# Nanobody side chains against the UPF0102 protein HUU48_11065

An aromatic tryptophan ends the chain of the target, the UPF0102 protein HUU48_11065 from Bacteroidota, and the starting nanobody touches it with all three CDR loops. All structures and binding changes here are computed from a model of each variant's interface, not measured.

Target: MAKHNTLGLRGEILAQRFLMGKGYNILATNWRLQKFELDIVAEYMNELVVVEVKTRSTRHFGDAQLMVSEKKQQHLVNGAQAYIEAYQIELPCRFDIISIYPNENNRVEHFENAFGPQW

Starting binder: EVQLVESGGGLVQPGGSLRLSCAASGFTFSTSFMAWFRQAPGKEREGVSGIFASSGITYYADSVKGRFTISSDNAKNTVYLQMNSLRPEDTAVYYCARLARYALNLGSAENYDYWGKGTLVTVSS

This is the structural model for those sequences.
């Protein structure tokens, strides 16, 4: 089964390098369990950090265009829960977004703590 | 030993109000996420509302938003559910529960490790 198209895979590699440069400890990339998928799982300053990577063509101002949909947020929370249980993680969990802009020389934008635990 | 004791249930007419209380003991209340669940006869248990005791951040099921208010009193280790504008479909046994450590899906009953025995709320004309 194909994992990612070429643009998506390159964005995830750029995001990993960016996070490592900031001192993040990468624990998993492209983690899958059943129907769950997490782009990047990292540890930083005693937190589990789940990172969703988005490749975007242009910048937009406004929270809605930078945000992961509520449905996708719930899916990511469910996936992070599965990761925590599978590896018996004892860290609080945070969700970040990284946007990659290929048309701006692969500029990386990192949104820390972009969303949290879901009802 | 962890204990959660609900009170405040009863019979009320549609449009009425009730206030439920959940007295907690045996754990560090101030760092917990506490929630109310309910189960009507013949139905699955469903999440109603939850609160982080430390920050006061609250969550509500869509069916109760604007009518129910969750709050906590950390000095008394107690969670409250103020239920206003009650409807017959709110009839259920209401349970207080504590979220398991590091759980992230706050509305799923399977992520709660301790439960009270419940308090019955009946809304009928």
């Amino acid at each position: 089964m194909a994992k990612h198209n070429t643009l998506g895979l390159r964005g995830e590699i750029l995001a990993q390098r960016f996070l490592m440069g900031k001192g993040y400890n990468i624990l998993a990339t492209n983690w899958r369990l059943q129907k769950f998928e997490l782009d990047i799982v990292a540890e930083y300053m005693n937190e589990l950090v789940v990172v969703e990577v988005k490749t975007r063509s242009t910048r937009h101002f406004g929270d809605a265009q930078l945000m992961v949909s509520e449905k996708k947020q719930q899916h990511l929370v469910n996936g992070a829960q599965a990761y925590i249980e599978a590896y018996q993680i004892e860290l609080p969990c945070r969700f970040d977004i990284i946007s990659i802009y290929p048309n701006e020389n692969n500029r990386v934008e990192h949104f820390e703590n972009a969303f949290g635990p879901q009802w | 030993e962890v204990q959660l004791v609900e009170s405040g249930g009863g019979l009320v007419q549609p449009g009425g109000s009730l206030r439920l209380s959940c007295a907690a003991s045996g754990f560090t209340f101030s760092t917990s996420f506490m929630a109310w669940f309910r189960q009507a006869p013949g139905k699955e248990r469903e999440g109603v509302s939850g609160i982080f005791a430390s920050s006061g951040i609250t969550y509500y099921a869509d069916s109760v938003k604007g009518r129910f208010t969750i709050s906590s009193d950390n000095a008394k280790n107690t969670v409250y559910l103020q239920m206003n504008s009650l409807r017959p479909e709110d009839t259920a046994v209401y349970y207080c529960a504590r979220l398991a450590r590091y759980a992230l899906n706050l509305g799923s009953a399977e992520n709660y490790d301790y439960w009270g025995k419940g308090t019955l709320v009946t809304v009928s004309s």

Numbering is sequential along each chain, rather than by an antibody scheme. Each variant is built on, and compared with, the incumbent, the best design so far.

Initially, binder Phe33, Tyr59 and Leu106 surround target Trp119. Binder Leu104 sits among target Ala80, Ile84, Cys93 and Phe95, and the backbones of both leucines hydrogen-bond to the backbone of target Gln118.

## Tyr102→Arg

The Tyr102→Arg variant is predicted to engage the target less strongly than the incumbent. In CDR3, tyrosine lies against target Glu90, Leu91 and Pro92 and hydrogen-bonds to the Glu90 backbone. Arginine instead meets target Ile84 and Gln88, with a backbone hydrogen bond to Gln81. It gains no salt bridge to offset these losses, and binder Leu104 also leaves target Phe95.

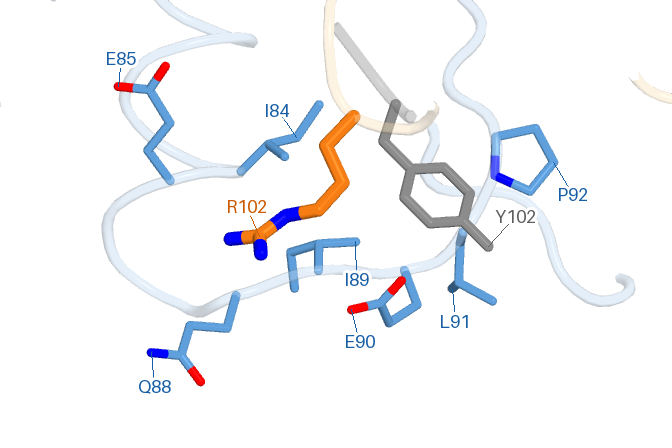
Tyr102→Arg near target Ile84, Gln88 and Glu90 to Pro92, with the old side chain gray, the new one orange and target residues blue. Here and below, any dashes link polar atoms that lie close in one sampled model; the description keeps to bonds found in a majority of the models.

## Tyr59→Phe and Asn111→Leu

With Tyr59→Phe and Asn111→Leu, the modelled complex seems far more loosely bound, and no reliable pose emerges. In the incumbent, CDR2's Tyr59 rests on target Trp119, while CDR3's Asn111 grazes target Gln81 and Glu85. Both swaps remove polar groups, but their effects cannot be separated.

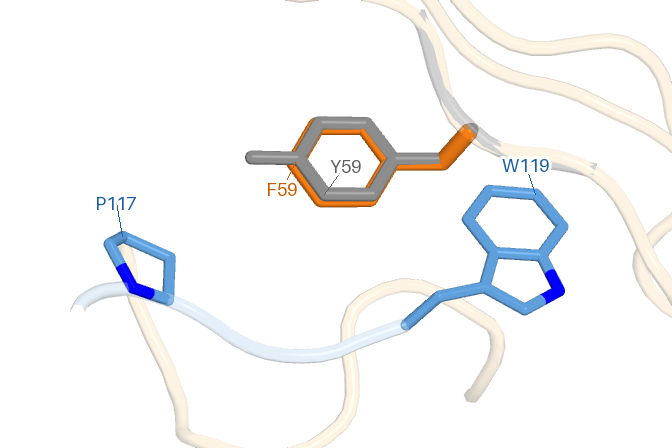
Tyr59→Phe, overlaid on the earlier pose, beside target Pro117 and Trp119.

## Tyr102→Phe

Carrying Tyr102→Phe, the binder is impaired in predicted binding. The hydrogen bond to target Glu90 goes, plausibly with the hydroxyl, and the binder repositions. The ring now meets target Val77 and Gln81, while binder Leu104 trades target Ala80 and Ile84 for the more polar Gln73 and Gln74.

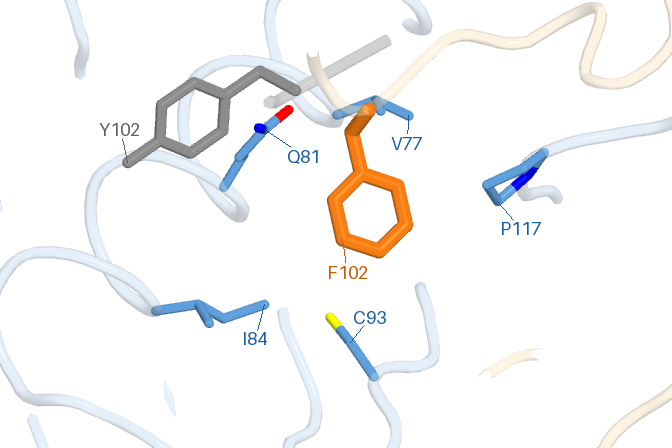
Tyr102→Phe near target Val77, Gln81 and Ile84, with the old binder overlaid on the new pose.

## Leu104→Ile

Incorporating Leu104→Ile is expected to reduce affinity sharply. The model can no longer place the binder with confidence. Isoleucine is similarly hydrophobic but branches next to the backbone, which may spoil the fit of CDR3 among target Ala80, Ile84, Cys93 and Phe95.

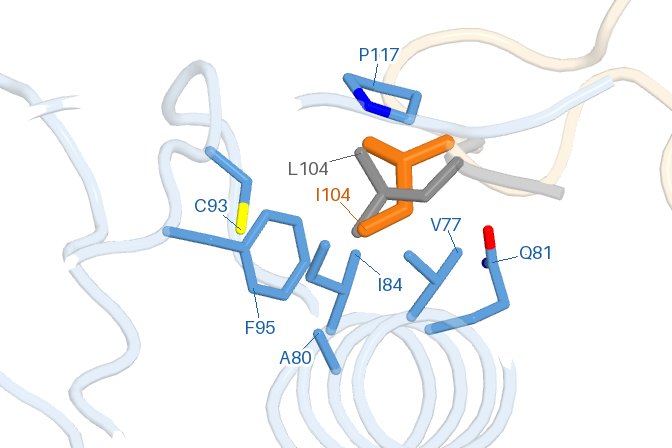
Leu104→Ile among target Ala80, Ile84, Cys93 and Phe95.

## Leu104→His and Gly107→Gln

Leu104→His with Gly107→Gln is a large predicted setback, with no dependable pose. Histidine brings a polar ring to a hydrophobic site. Glutamine adds bulk where CDR3's glycine skims target Gln118 and Trp119. Either could be responsible.

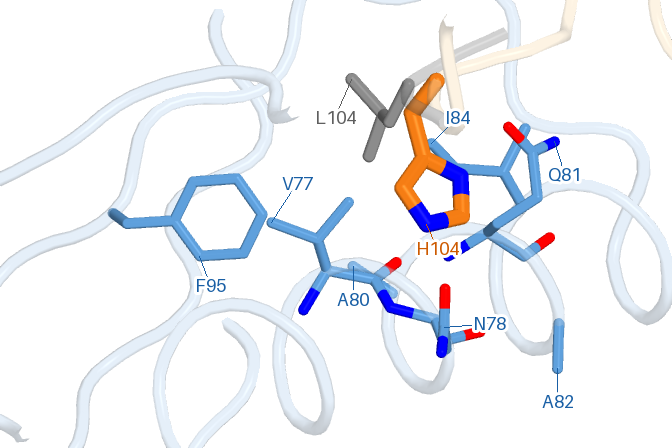
Leu104→His, overlaid on the earlier pose, near target Ala80, Ile84 and Phe95.

## Leu104→Phe

When Leu104→Phe is modelled, the complex is destabilized. Phenylalanine keeps the backbone bond to target Gln118 but leaves leucine's site for target Glu70, Gln73, Gln74 and Val77. As the binder moves, its Tyr102 loses target Glu90 and Leu91. Together with the isoleucine result, this suggests that the original site needs leucine's shape as well as its hydrophobicity.

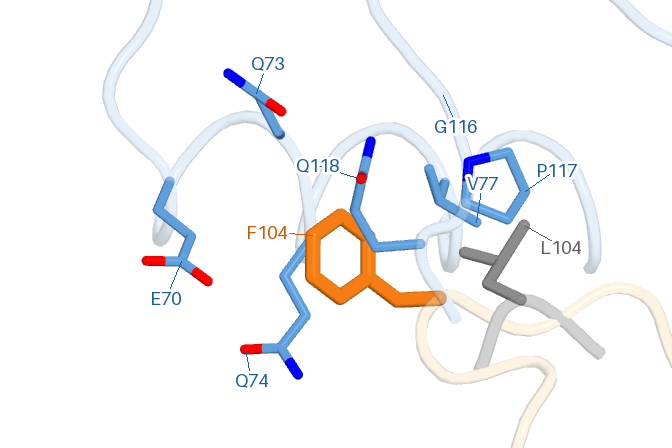
Leu104→Phe near target Glu70, Gln73, Gln74 and Val77, with the old binder overlaid on the new pose.

## Leu106→Ser

The Leu106→Ser variant is predicted to engage the target more strongly, and becomes the incumbent. Serine gives up leucine's packing against target Pro117, Gln118 and Trp119 but retains the backbone bond to Gln118.

The binder settles differently. Its Tyr102 leaves target Glu90 and Leu91, its Thr31 forms a backbone hydrogen bond to target Asn113, and its Phe52 meets target Asn113 and Ala114. A smaller side chain in CDR3 may let CDR1 and CDR2 reach the target's C-terminal loop.

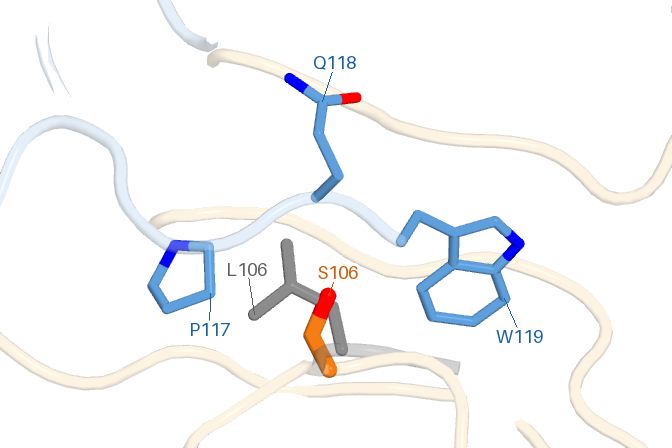
Leu106→Ser beside target Pro117, Gln118 and Trp119, with the old binder overlaid on the new pose.

## Phe33→Ile and Leu104→Trp

With Phe33→Ile and Leu104→Trp, the complex seems much more loosely bound in the model, and its arrangement is uncertain. CDR1 loses the ring that rests on target Trp119. Binder Leu104, which only brushes target Pro117 in the incumbent, becomes far bulkier. Lost aromatic contact and crowding are both possible causes.

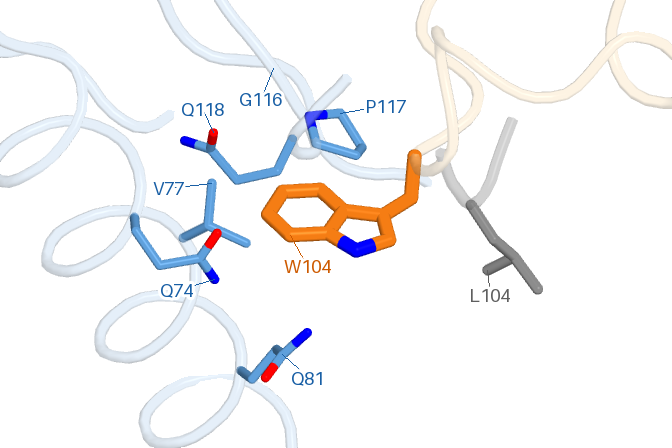
Leu104→Trp, overlaid on the earlier pose, near target Val77, Pro117 and Gln118.

## Phe52→Trp and Tyr102→Leu

Carrying Phe52→Trp and Tyr102→Leu, the binder is severely impaired in predicted binding. No convincing pose remains. In CDR2, Phe52 lies along target Asn113 to Gly116, where a larger ring may not fit. Binder Tyr102, now against target Glu47 and Pro92, loses its ring at the same time.

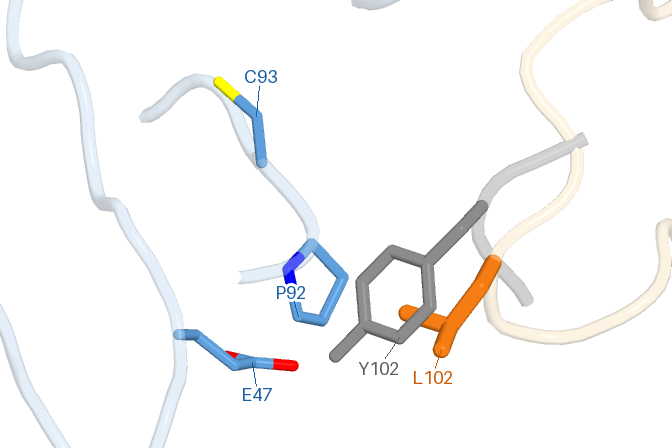
Tyr102→Leu, overlaid on the earlier pose, near target Glu47, Pro92 and Cys93.

## Ala103→Gly

Incorporating Ala103→Gly is expected to reduce affinity greatly, and leaves the binder's placement unresolved. Alanine makes only glancing contact with target Pro117, too little to explain the result. Glycine may make CDR3 too flexible.

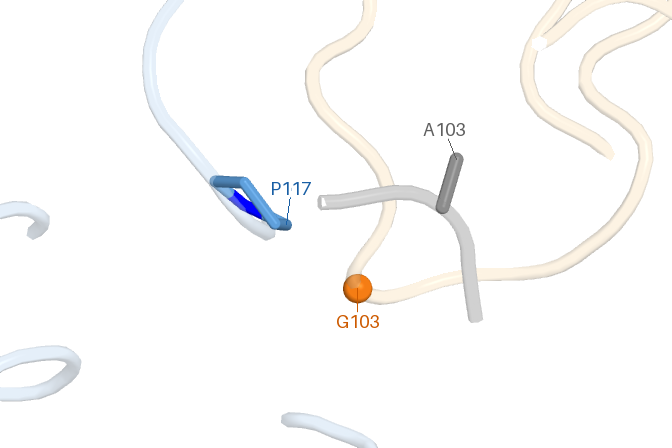
Ala103→Gly, overlaid on the earlier pose, beside target Pro117.

## Ala35→Pro

Ala35→Pro is a predicted improvement and is carried forward. This CDR1 alanine grazes target Trp119, and proline has no persistent target contact, so the effect is probably indirect, perhaps through backbone shape.

Binder Ile57 gains target Phe115, and binder Tyr59 gains target Gln118 and a hydrogen bond to the Gly116 backbone. These CDR2 contacts apparently outweigh two CDR3 losses: the salt bridge from Arg101 to target Glu47, and the backbone bond from Ser106 to target Gln118.

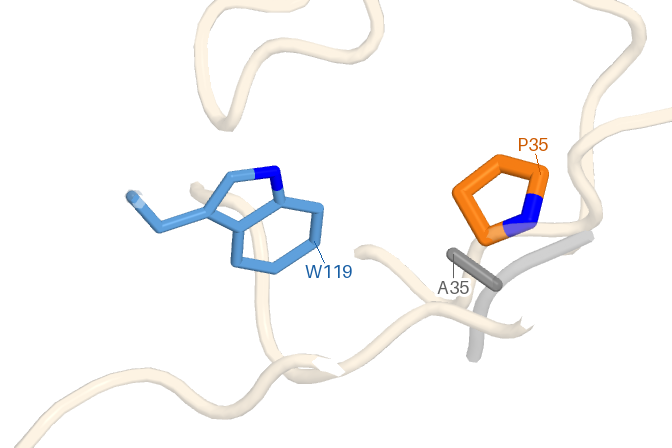
Ala35→Pro near target Trp119.

## Phe52→Val and Tyr102→Leu

When Phe52→Val and Tyr102→Leu are modelled, the complex is strongly destabilized and has no well-defined pose. Valine offers much less surface to target Asn113 through Gly116. However, both variants at binder position 52 also put leucine in place of the ring facing target Glu47 and Pro92, and that swap could explain both results.

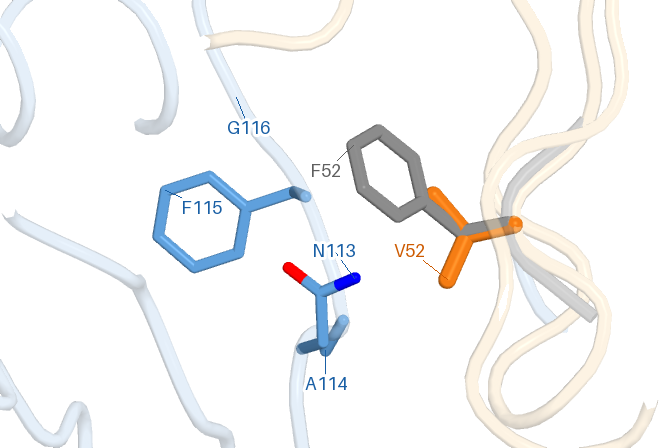
Phe52→Val, overlaid on the earlier pose, along target Asn113 to Gly116.

## Ser55→Val

The Ser55→Val variant is predicted to engage the target far less strongly, without a trustworthy pose. This CDR2 serine touches target Phe111 and Ala114 and hydrogen-bonds to the Ala114 backbone. Valine has no hydroxyl and adds a branch, so it probably both breaks the bond and crowds the loop.

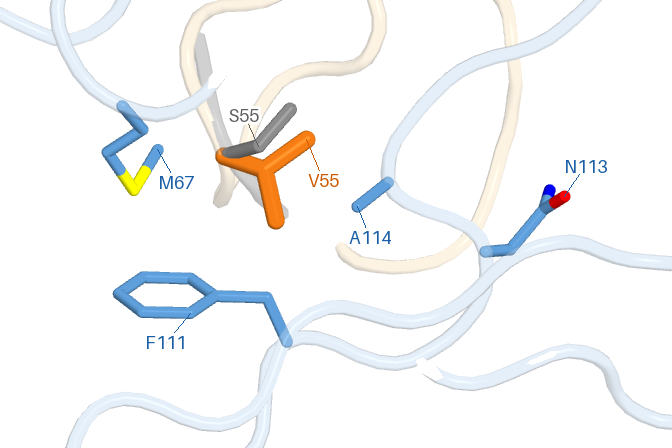
Ser55→Val, overlaid on the earlier pose, near target Phe111, Asn113 and Ala114.

## Phe33→Trp and Gly107→Glu

With Phe33→Trp and Gly107→Glu, the predicted complex seems far looser, and the model settles on no clear arrangement. Both binder positions border target Trp119. The larger ring or the new charged side chain could crowd it, but neither swap is tested alone.

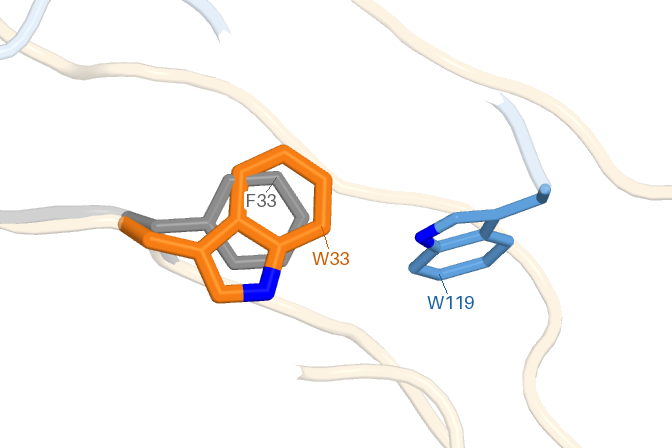
Phe33→Trp, overlaid on the earlier pose, beside target Trp119.

## Asn105→Lys and Ser106→Leu

Carrying Asn105→Lys and Ser106→Leu, the binder is impaired in modelled binding. CDR3's asparagine touches target Gly116 and hydrogen-bonds to the Pro117 backbone, whereas lysine only skims target Gln118 and Trp119. The restored leucine regains target Pro117, Trp119 and the Gln118 backbone bond. Elsewhere, binder Ile57, Tyr59 and Tyr102 lose target Phe115, Gln118 and Glu47, respectively. The result fits the earlier preference for serine, although lysine may contribute.

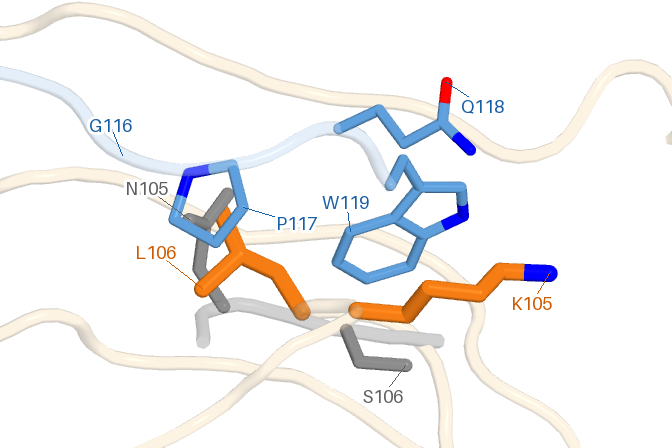
Asn105→Lys and Ser106→Leu along target Gly116 to Trp119, with the old binder overlaid on the new pose.

## Tyr59→Leu and Tyr102→Phe

Incorporating Tyr59→Leu and Tyr102→Phe is expected to boost affinity, and both are kept. Leucine retains contact with target Gln118 and Trp119 but drops tyrosine's hydrogen bonds to target Gln73 and the Gly116 backbone. Phenylalanine keeps target Glu47 and Pro92.

The contacts do not explain the gain, and neither swap can take sole credit. Tyr102→Phe is unfavorable in the starting design, but the hydrogen bond to target Glu90 is already gone here, so the hydroxyl may now be dispensable.

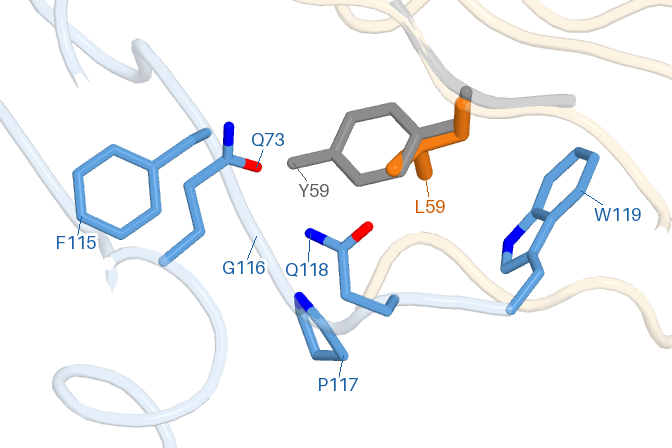
Tyr59→Leu near target Gln73, Gly116, Gln118 and Trp119.

## The final design

The best design combines Ala35→Pro, Tyr59→Leu, Tyr102→Phe and Leu106→Ser. Its predicted binding is far better than that of the start, and its interface is modelled with confidence.

Final binder: EVQLVESGGGLVQPGGSLRLSCAASGFTFSTSFMPWFRQAPGKEREGVSGIFASSGITLYADSVKGRFTISSDNAKNTVYLQMNSLRPEDTAVYYCARLARFALNSGSAENYDYWGKGTLVTVSS

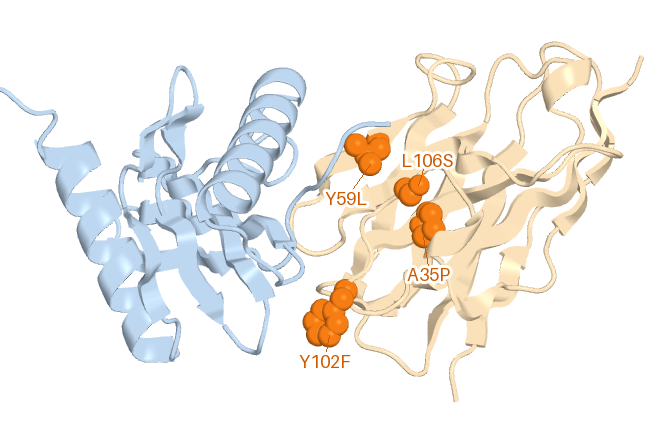
The final complex, with the target pale blue, the binder pale orange and side chains that differ from the start as orange spheres.

## What the target wants

The predictions favor a binder that follows the target's C-terminal loop, from Glu112 to Trp119, combining hydrophobic packing with hydrogen bonds to its backbone. Binder Phe33 and Leu59 meet target Trp119, Phe52 covers target Asn113 to Gly116, Ile57 meets target Phe115, and Leu104 meets target Pro117. Small polar side chains at binder Ser54, Ser55 and Asn105 bond to the loop's backbone, while the backbone of Thr31 bonds to target Asn113. An aromatic ring at binder position 102 adds contact with target Glu47 and Pro92.

The predictions also favor serine over leucine at binder position 106 and proline over alanine at 35, both probably through how the binder sits. They disfavor valine at 55, glycine at 103, and, in the starting pose, arginine at 102 and isoleucine or phenylalanine at 104. Replacing binder Phe33, Phe52 or Gly107 also looks risky, although that evidence comes only from paired swaps.